Scientist: The target is a hydrogenase maturation protease from Euryarchaeota: MMKKKNLAVIAVGNELMGDDGIGPAILNALFREPLPEGVDLIDGGTGGMSLLHIMKDYNRVIFIDSGDFGGAPGEIRVFTPRNVHSIKKMRRYSLHESDLIEIIHISQKIGEAPEIITIVVVQSGKIGINTSLSPEVINAVPRAVREVISQIKRIMVE

The starting nanobody, numbered sequentially along its chain, is: QVQLVESGGGLVQAGGSLRLSCAASGFTVSSQNMWWYRQAPGKEREWVAAIFRGGGNTWYADSVKGRFTISRDNAKNTVYLQMNSLKPEDTAVYYCNVIYSGIGSPLKDYWGQGTQVTVSA

Predicted structure:
């Protein structure tokens, strides 16, 4: 088993489902920012069981995802595995949110979970097959990047 | 192996048009955000246009908005930059860019070789 790496920022999203594809855009913008050493930026695709294999190699993980927590489109909220479970009953079309919560649960159950998991969620407005990103969600990219950088700094100091 | 090959640059008079192409291999252009940048002599490389993966939202730098159009042809795995109403200040080497890796691997930065665009007064 290789020595665990420090921090991964993993974007999850289905670009074919409208606003569900915002994670990769945020990740690409983040790539151009000055970041502390030891931070890997990873495209997690649409999620699923492959996330187990990715996250087990890291002590800390920040997920970037879209979802419906009842906010305005483009609103950004930060969750942990504990409080994201309490909102997973929200009605949404996004399939990867369920997969992410389940994958995190499985990782914890088998003892492979990162020590710290943070989930940065952008409130989706439009989710549908082959729809484009809504203006509100695109316009949130700079704020989402700042939030992720803030979380990186918090995690890396602690 | 990821490769980006730009073409279509050249010399054109002010007010003219050019269409740049970026032929991609090693990945599918529709599955990645694709970017155009440019670099004038003695200046830093600057962002010009983007087309987002999936639904294909487009974004432009203020200096080119309304004059340039980014698009893609998924069957040819190619991204285009249609440049209209060209000005001498558009003179630069134009680069195609992708930030990419396979799923689960850390992202890497890939650039083409660039194509020269020269706009004469």
């Amino acid at each position: 088993m290789m020595k665990k790496k420090n921090l991964a920022v993993i974007a999850v999203g289905n670009e074919l489902m409208g606003d569900d594809g915002i994670g990769p855009a945020i990740l690409n913008a983040l790539f151009r920012e000055p970041l502390p050493e030891g931070v890997d930026l990873i495209d997690g695709g649409t999620g699923g069981m492959s996330l187990l294999h990715i996250m087990k190699d890291y002590n800390r993980v920040i997920f970037i995802d879209s979802g419906d927590f009842g906010g305005a489109p483009g609103e950004i909220r930060v969750f942990t595995p504990r409080n994201v479970h309490s909102i997973k009953k929200m009605r949404r079309y996004s399939l990867h949110e369920s997969d992410l919560i389940e994958i995190i649960h499985i990782s914890q159950k088998i003892g492979e979970a990162p020590e710290i998991i943070t989930i940065v969620v952008v409130q989706s407005g439009k989710i549908g097959i082959n729809t484009s990103l809504s203006p509100e969600v695109i316009n949130a990219v700079p704020r989402a990047v700042r939030e992720v950088i803030s979380q990186i700094k918090r995690i890396m100091v602690e | 192996q990821v490769q980006l090959v730009e073409s279509g640059g050249g010399l054109v008079q002010a007010g003219g048009s050019l269409r740049l192409s970026c032929a991609a291999s090693g990945f599918t252009v529709s599955s990645q955000n694709m970017w155009w940048y440019r670099q004038a002599p003695g200046k830093e490389r600057e962002w010009v246009a983007a087309i987002f993966r999936g639904g294909g939202n487009t974004w432009y730098a203020d200096s080119v908005k309304g004059r340039f159009t980014i698009s893609r042809d998924n069957a040819k795995n190619t991204v285009y930059l249609q440049m209209n109403s060209l000005k001498p200040e558009d003179t630069a080497v134009y680069y195609c860019n992708v930030i990419y890796s396979g799923i689960g691997s850390p992202l890497k930065d890939y650039w083409g070789q660039g194509t020269q665009v020269t706009v004469s007064a």

Colleague: All structures and binding effects here are computed, not measured, and may be mistaken.

Scientist: What does N97Y+I99V+P106G+L107P do to the nanobody?

Colleague: It ranks lower, with no reliable pose. In the starting CDR3, Asn97 hydrogen-bonds to target Arg32, Ile99 and Pro106 pack against the target, and Leu107 pairs its backbone with target Leu41. Proline lacks a backbone NH and could disrupt that pairing, though any of these replacements may be responsible.

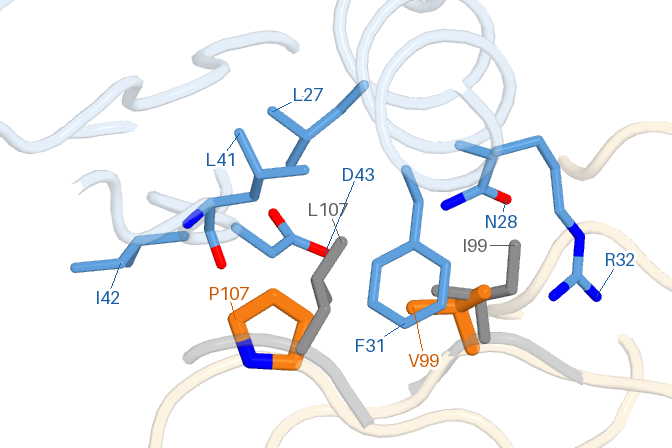
L107P and I99V on the earlier pose near target Phe31 and Leu41, with old side chains gray, new ones orange and target residues blue. The close-ups each come from a single predicted structure, whose polar contacts are dashed; the text goes by what most predictions agree on, which may be fewer bonds.

Scientist: What about S105Y in CDR3?

Colleague: The ranking is essentially unchanged, so the starting design stays. Serine and tyrosine alike only graze target Leu41, Ile42 and Asp43, although binder Ile103 gains contact with target Gly45.

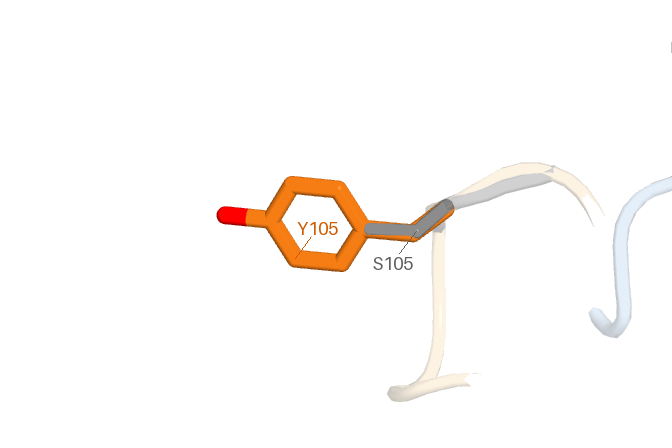
S105Y, with no target residue near enough to draw.

Scientist: And L107I?

Colleague: This mutant is expected to be a weaker binder, and its placement is uncertain. Besides pairing its backbone, binder Leu107 nestles against target Leu27, Phe31 and Leu41. Isoleucine is equally hydrophobic but branches nearer the backbone, so shape probably matters here.

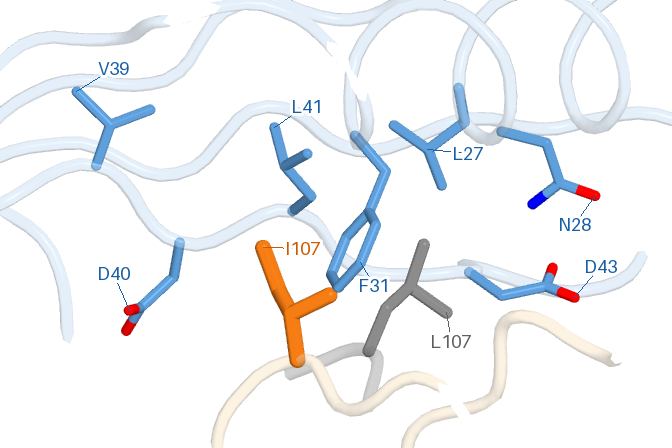
L107I on the earlier pose, near target Leu27, Phe31 and Leu41.

Scientist: How does F52T+N57D+I103P+D109E fare?

Colleague: It ranks lower and has no dependable pose. In the running best, CDR2's Phe52 and Asn57 lie against target Leu133 and Ile138, while CDR3's Ile103 touches target Gly44 and Asp109 forms a salt bridge with target Arg32. With both loops altered, the cause is unclear.

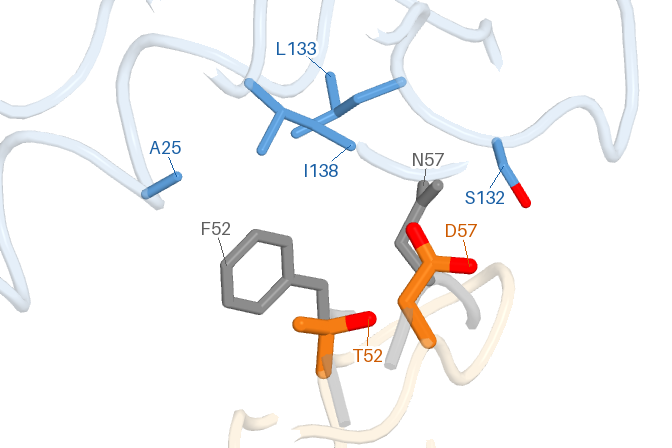
N57D and F52T beside target Ala25, Ser132, Leu133 and Ile138.

Scientist: What happens with P106V?

Colleague: The replacement is predicted to be harmful, leaving the pose unresolved. Binder Pro106 rests against target Asp40. Its ring restricts the backbone, which may hold neighboring Leu107 ready to pair with the target strand.

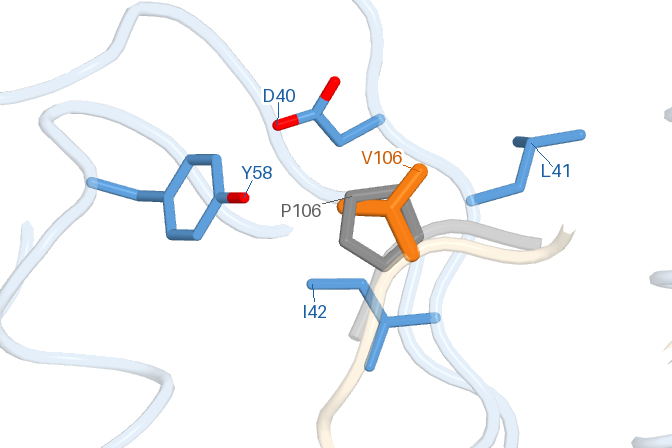
P106V near target Asp40, Leu41, Ile42 and Tyr58.

Scientist: Suppose we take S105Y+D109E?

Colleague: That ranks higher and becomes the running best. Binder Glu109 keeps aspartate's salt bridge to target Arg32 and its packing on Phe31. Binder Ile103 gains target Gly45, while CDR2 loses some packing. Since S105Y alone was neutral, glutamate probably supplies the gain, at least alongside Tyr105, perhaps because its longer side chain reaches the arginine more comfortably.

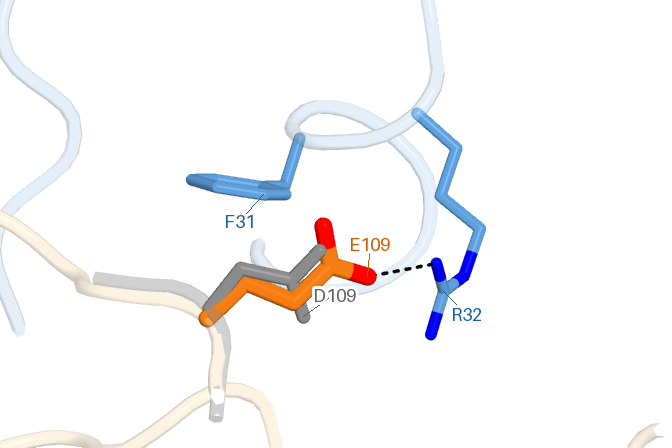
D109E beside target Phe31 and Arg32.

Scientist: From there, what about N33R+R53N+S101G+L107F?

Colleague: We expect a much weaker binder, with no convincing pose. The mutant replaces CDR1's Asn33, which hydrogen-bonds to target Asn28, and CDR2's Arg53, which forms salt bridges with target Glu15 and Asp43. It also removes the binder's Ser101 side chain beside target Asp43 and enlarges Leu107. Any of these could matter.

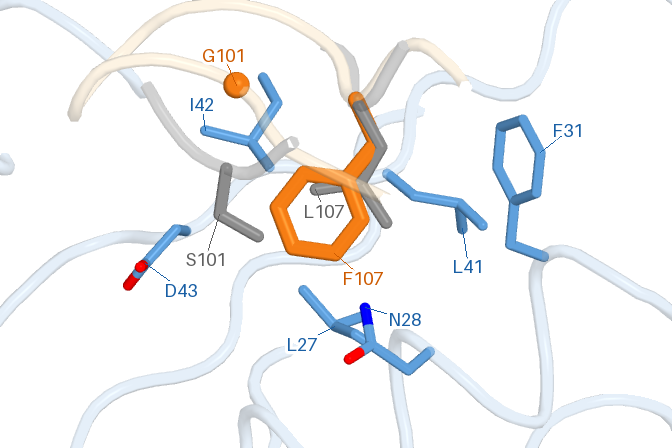
L107F and S101G near target Leu27, Phe31, Leu41 and Asp43.

Scientist: And I99P+G104L?

Colleague: It ranks far lower and cannot be placed with confidence. Binder Ile99 lies against target Asn28, Phe31 and Arg32, and Gly104 makes a backbone hydrogen bond with target Asp43. Adding a proline and removing a glycine both restrict the backbone, possibly distorting CDR3.

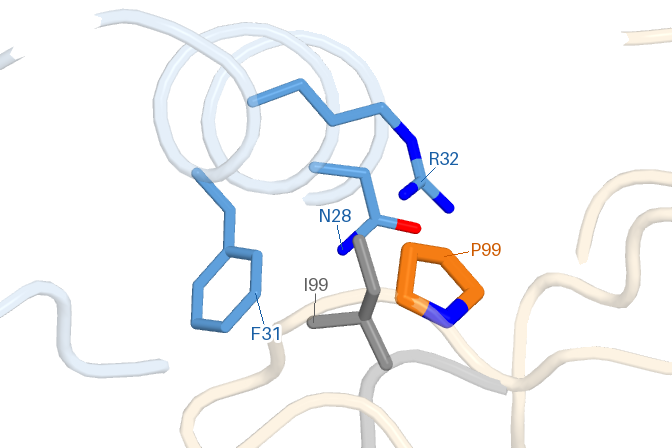
I99P on the earlier pose, near target Asn28, Phe31 and Arg32.

Scientist: What comes of F52T+G54A+G55L+N57D, all in CDR2?

Colleague: This is expected to be a much stronger binder, and all four replacements carry forward. Where glycines only brushed the target, Ala54 now meets target Glu15, and Leu55 settles against target Leu16, Asn130, Thr131 and Ser132. Binder Asp57 hydrogen-bonds to target Ser132, replacing asparagine's bond to the Leu133 backbone. Binder Thr52 gives up phenylalanine's contacts, and some packing elsewhere is lost. F52T and N57D also appeared in a lower-ranking mutant, so the new packing at 54 and 55 is a plausible explanation, though it is not isolated.

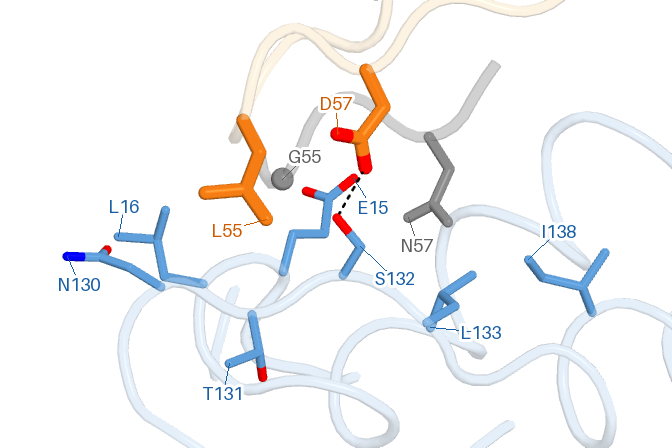
G55L and N57D near target Leu16, Asn130, Thr131 and Ser132.

Scientist: How about N33K+Y105F?

Colleague: The pair is predicted to be very harmful. Binder Lys33 loses asparagine's hydrogen bond to target Asn28, and Phe105, like tyrosine, hardly meets the target. Binder Ser101 also loses its hydrogen bond to target Asp43. Those polar losses may outweigh new packing by binder Ala54 and Ile103.

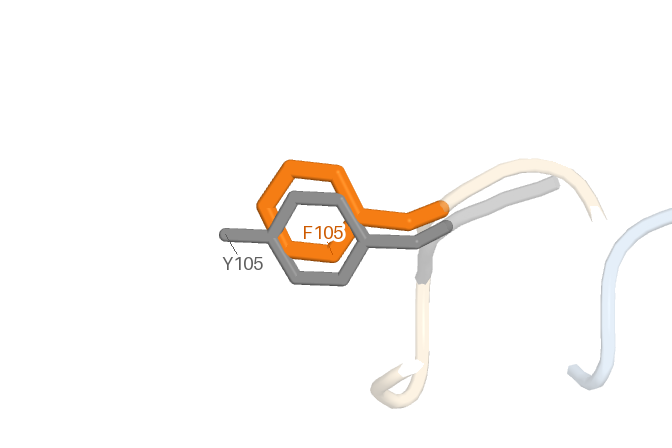
Y105F, with no target residue within drawing range.

Scientist: What does P106E+E109Q do?

Colleague: It ranks far lower, without a trustworthy pose. Binder Glu106 would put negative charge where proline touches target Asp40, and neutral Gln109 cannot keep the salt bridge to target Arg32. Both look electrostatically unfavorable, but their effects cannot be separated.

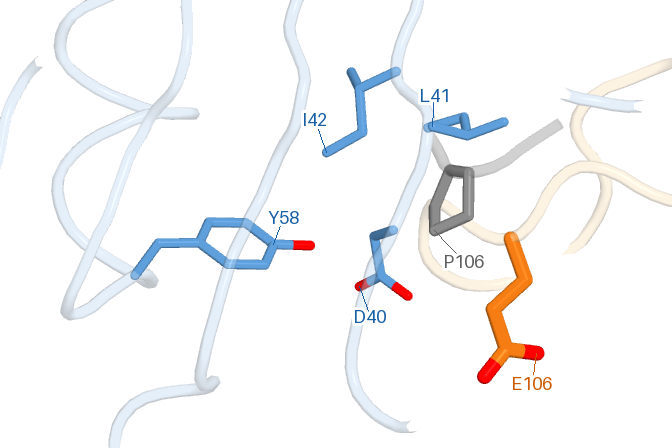
P106E on the earlier pose, near target Asp40 and Tyr58.

Scientist: And G102A in CDR3?

Colleague: It is predicted to be helpful and joins the running best. Both glycine and alanine only skim target Asp43, so the contacts do not explain the gain. Alanine might steady the loop by limiting its flexibility.

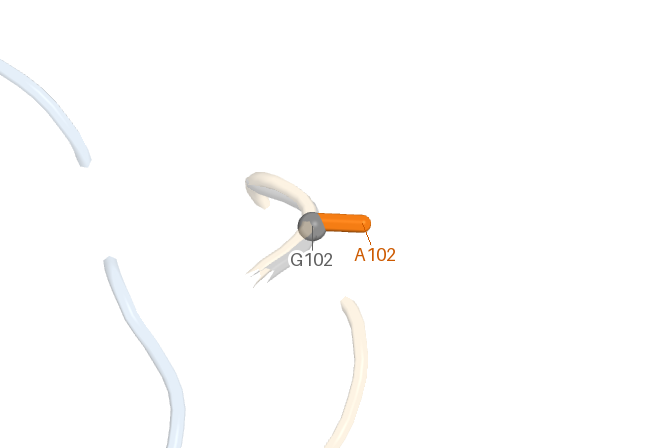
G102A, with no target residue close enough to show.

Scientist: What about T52F+L55G+D57T+E109D?

Colleague: A much weaker binder is expected, and the pose is unsettled. The mutant strips away binder Leu55's packing around target Leu16 and Thr131, replaces Asp57, which bonds to target Ser132, and shortens the acid facing target Arg32. Restoring binder Phe52 does not compensate.

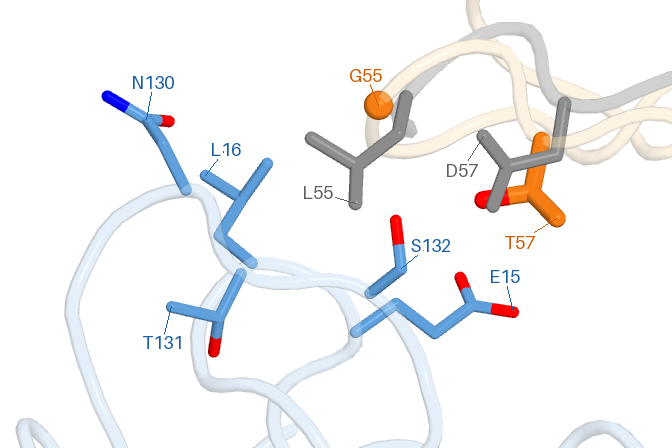
L55G and D57T near target Leu16, Asn130, Thr131 and Ser132.

Scientist: How does G104Y compare?

Colleague: It ranks far lower. Yet binder Tyr104 keeps the backbone bond to target Asp43, adds packing against target Gly44, Ser50, Leu51 and Ile54, and hydrogen-bonds to the target's Gly47 backbone. These contacts do not account for the drop. Perhaps the loop needs glycine's backbone freedom, which would also fit the mutant containing G104L.

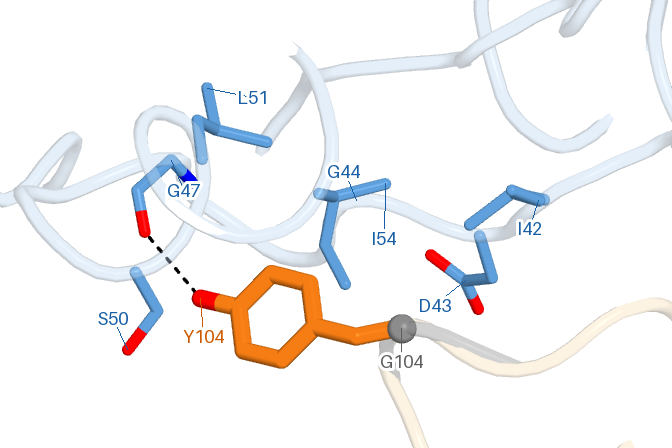
G104Y among target Asp43, Gly47, Ser50, Leu51 and Ile54.

Scientist: And S101D?

Colleague: The prediction is that it is very harmful. Binder Ser101 hydrogen-bonds to target Asp43, whereas aspartate loses that bond and brings two negative charges together, which probably repel.

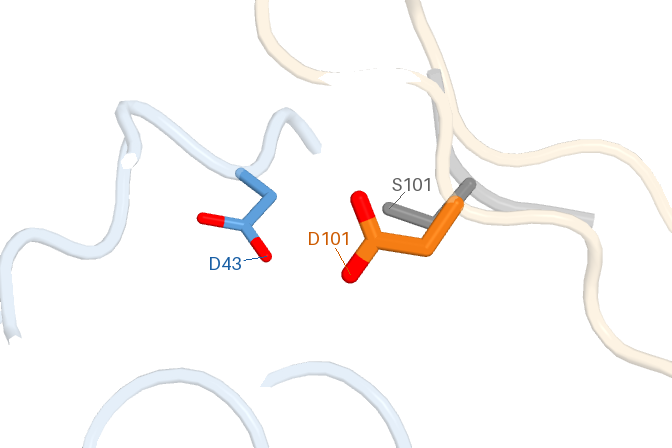
S101D beside target Asp43.

Scientist: What happens with T52F+A54G+L55G+Y105S?

Colleague: This mutant ranks far lower and yields no credible pose. Glycines remove the side chains with which binder Ala54 and Leu55 cover target Glu15, Leu16 and Asn130 through Ser132. That loss seems the likeliest cause, since binder Thr52 and Tyr105 make little contact, but all four change together.

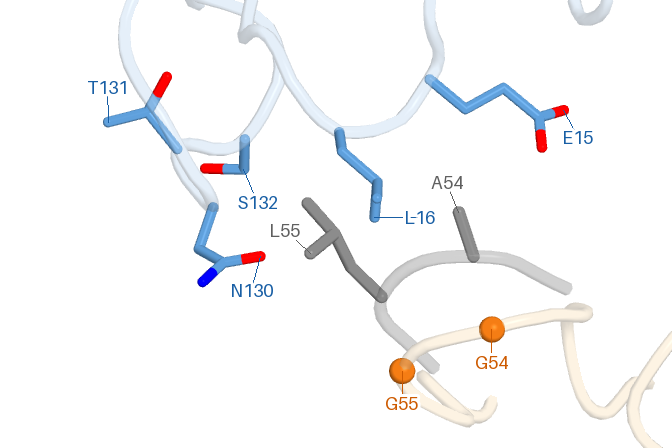
L55G and A54G near target Glu15, Leu16 and Asn130 through Ser132.

Scientist: Which design is best overall?

Colleague: The one carrying F52T+G54A+G55L+N57D+G102A+S105Y+D109E. It ranks far above the start, and its modelled interface is confident: QVQLVESGGGLVQAGGSLRLSCAASGFTVSSQNMWWYRQAPGKEREWVAAITRALGDTWYADSVKGRFTISRDNAKNTVYLQMNSLKPEDTAVYYCNVIYSAIGYPLKEYWGQGTQVTVSA

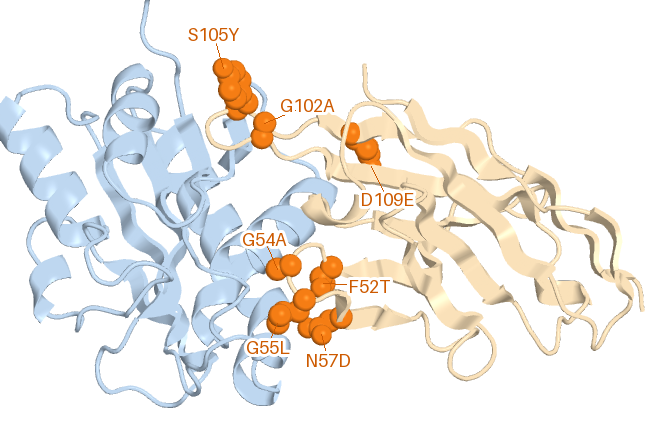
The final complex, with the target pale blue, the binder pale orange and changed side chains as orange spheres.

Scientist: So what does this target want from a binder?

Colleague: The predictions favor a CDR3 that pairs its backbone with the target's Leu41 and Asp43, using glycine at 104, proline at 106 and leucine at 107, whose side chain meets target Leu27 and Phe31. Alanine is preferred over glycine at binder position 102.

They also favor complementary polar groups. Binder Arg53 faces target Glu15 and Asp43, Ser101 offers a neutral hydroxyl to target Asp43, Asn33 bonds to target Asn28, and Glu109 and Asn97 engage target Arg32. In CDR2, the favored combination puts hydrophobic Ala54 and Leu55 against the target loops around Leu16 and Thr131, with Asp57 bonding to target Ser132. Several of these preferences rest on grouped replacements.

The predictions argue against an acid at binder position 101, bulk at 104, early-branching side chains at 106 or 107, and returning CDR2 to its glycines. Extra contacts alone do not ensure a higher rank.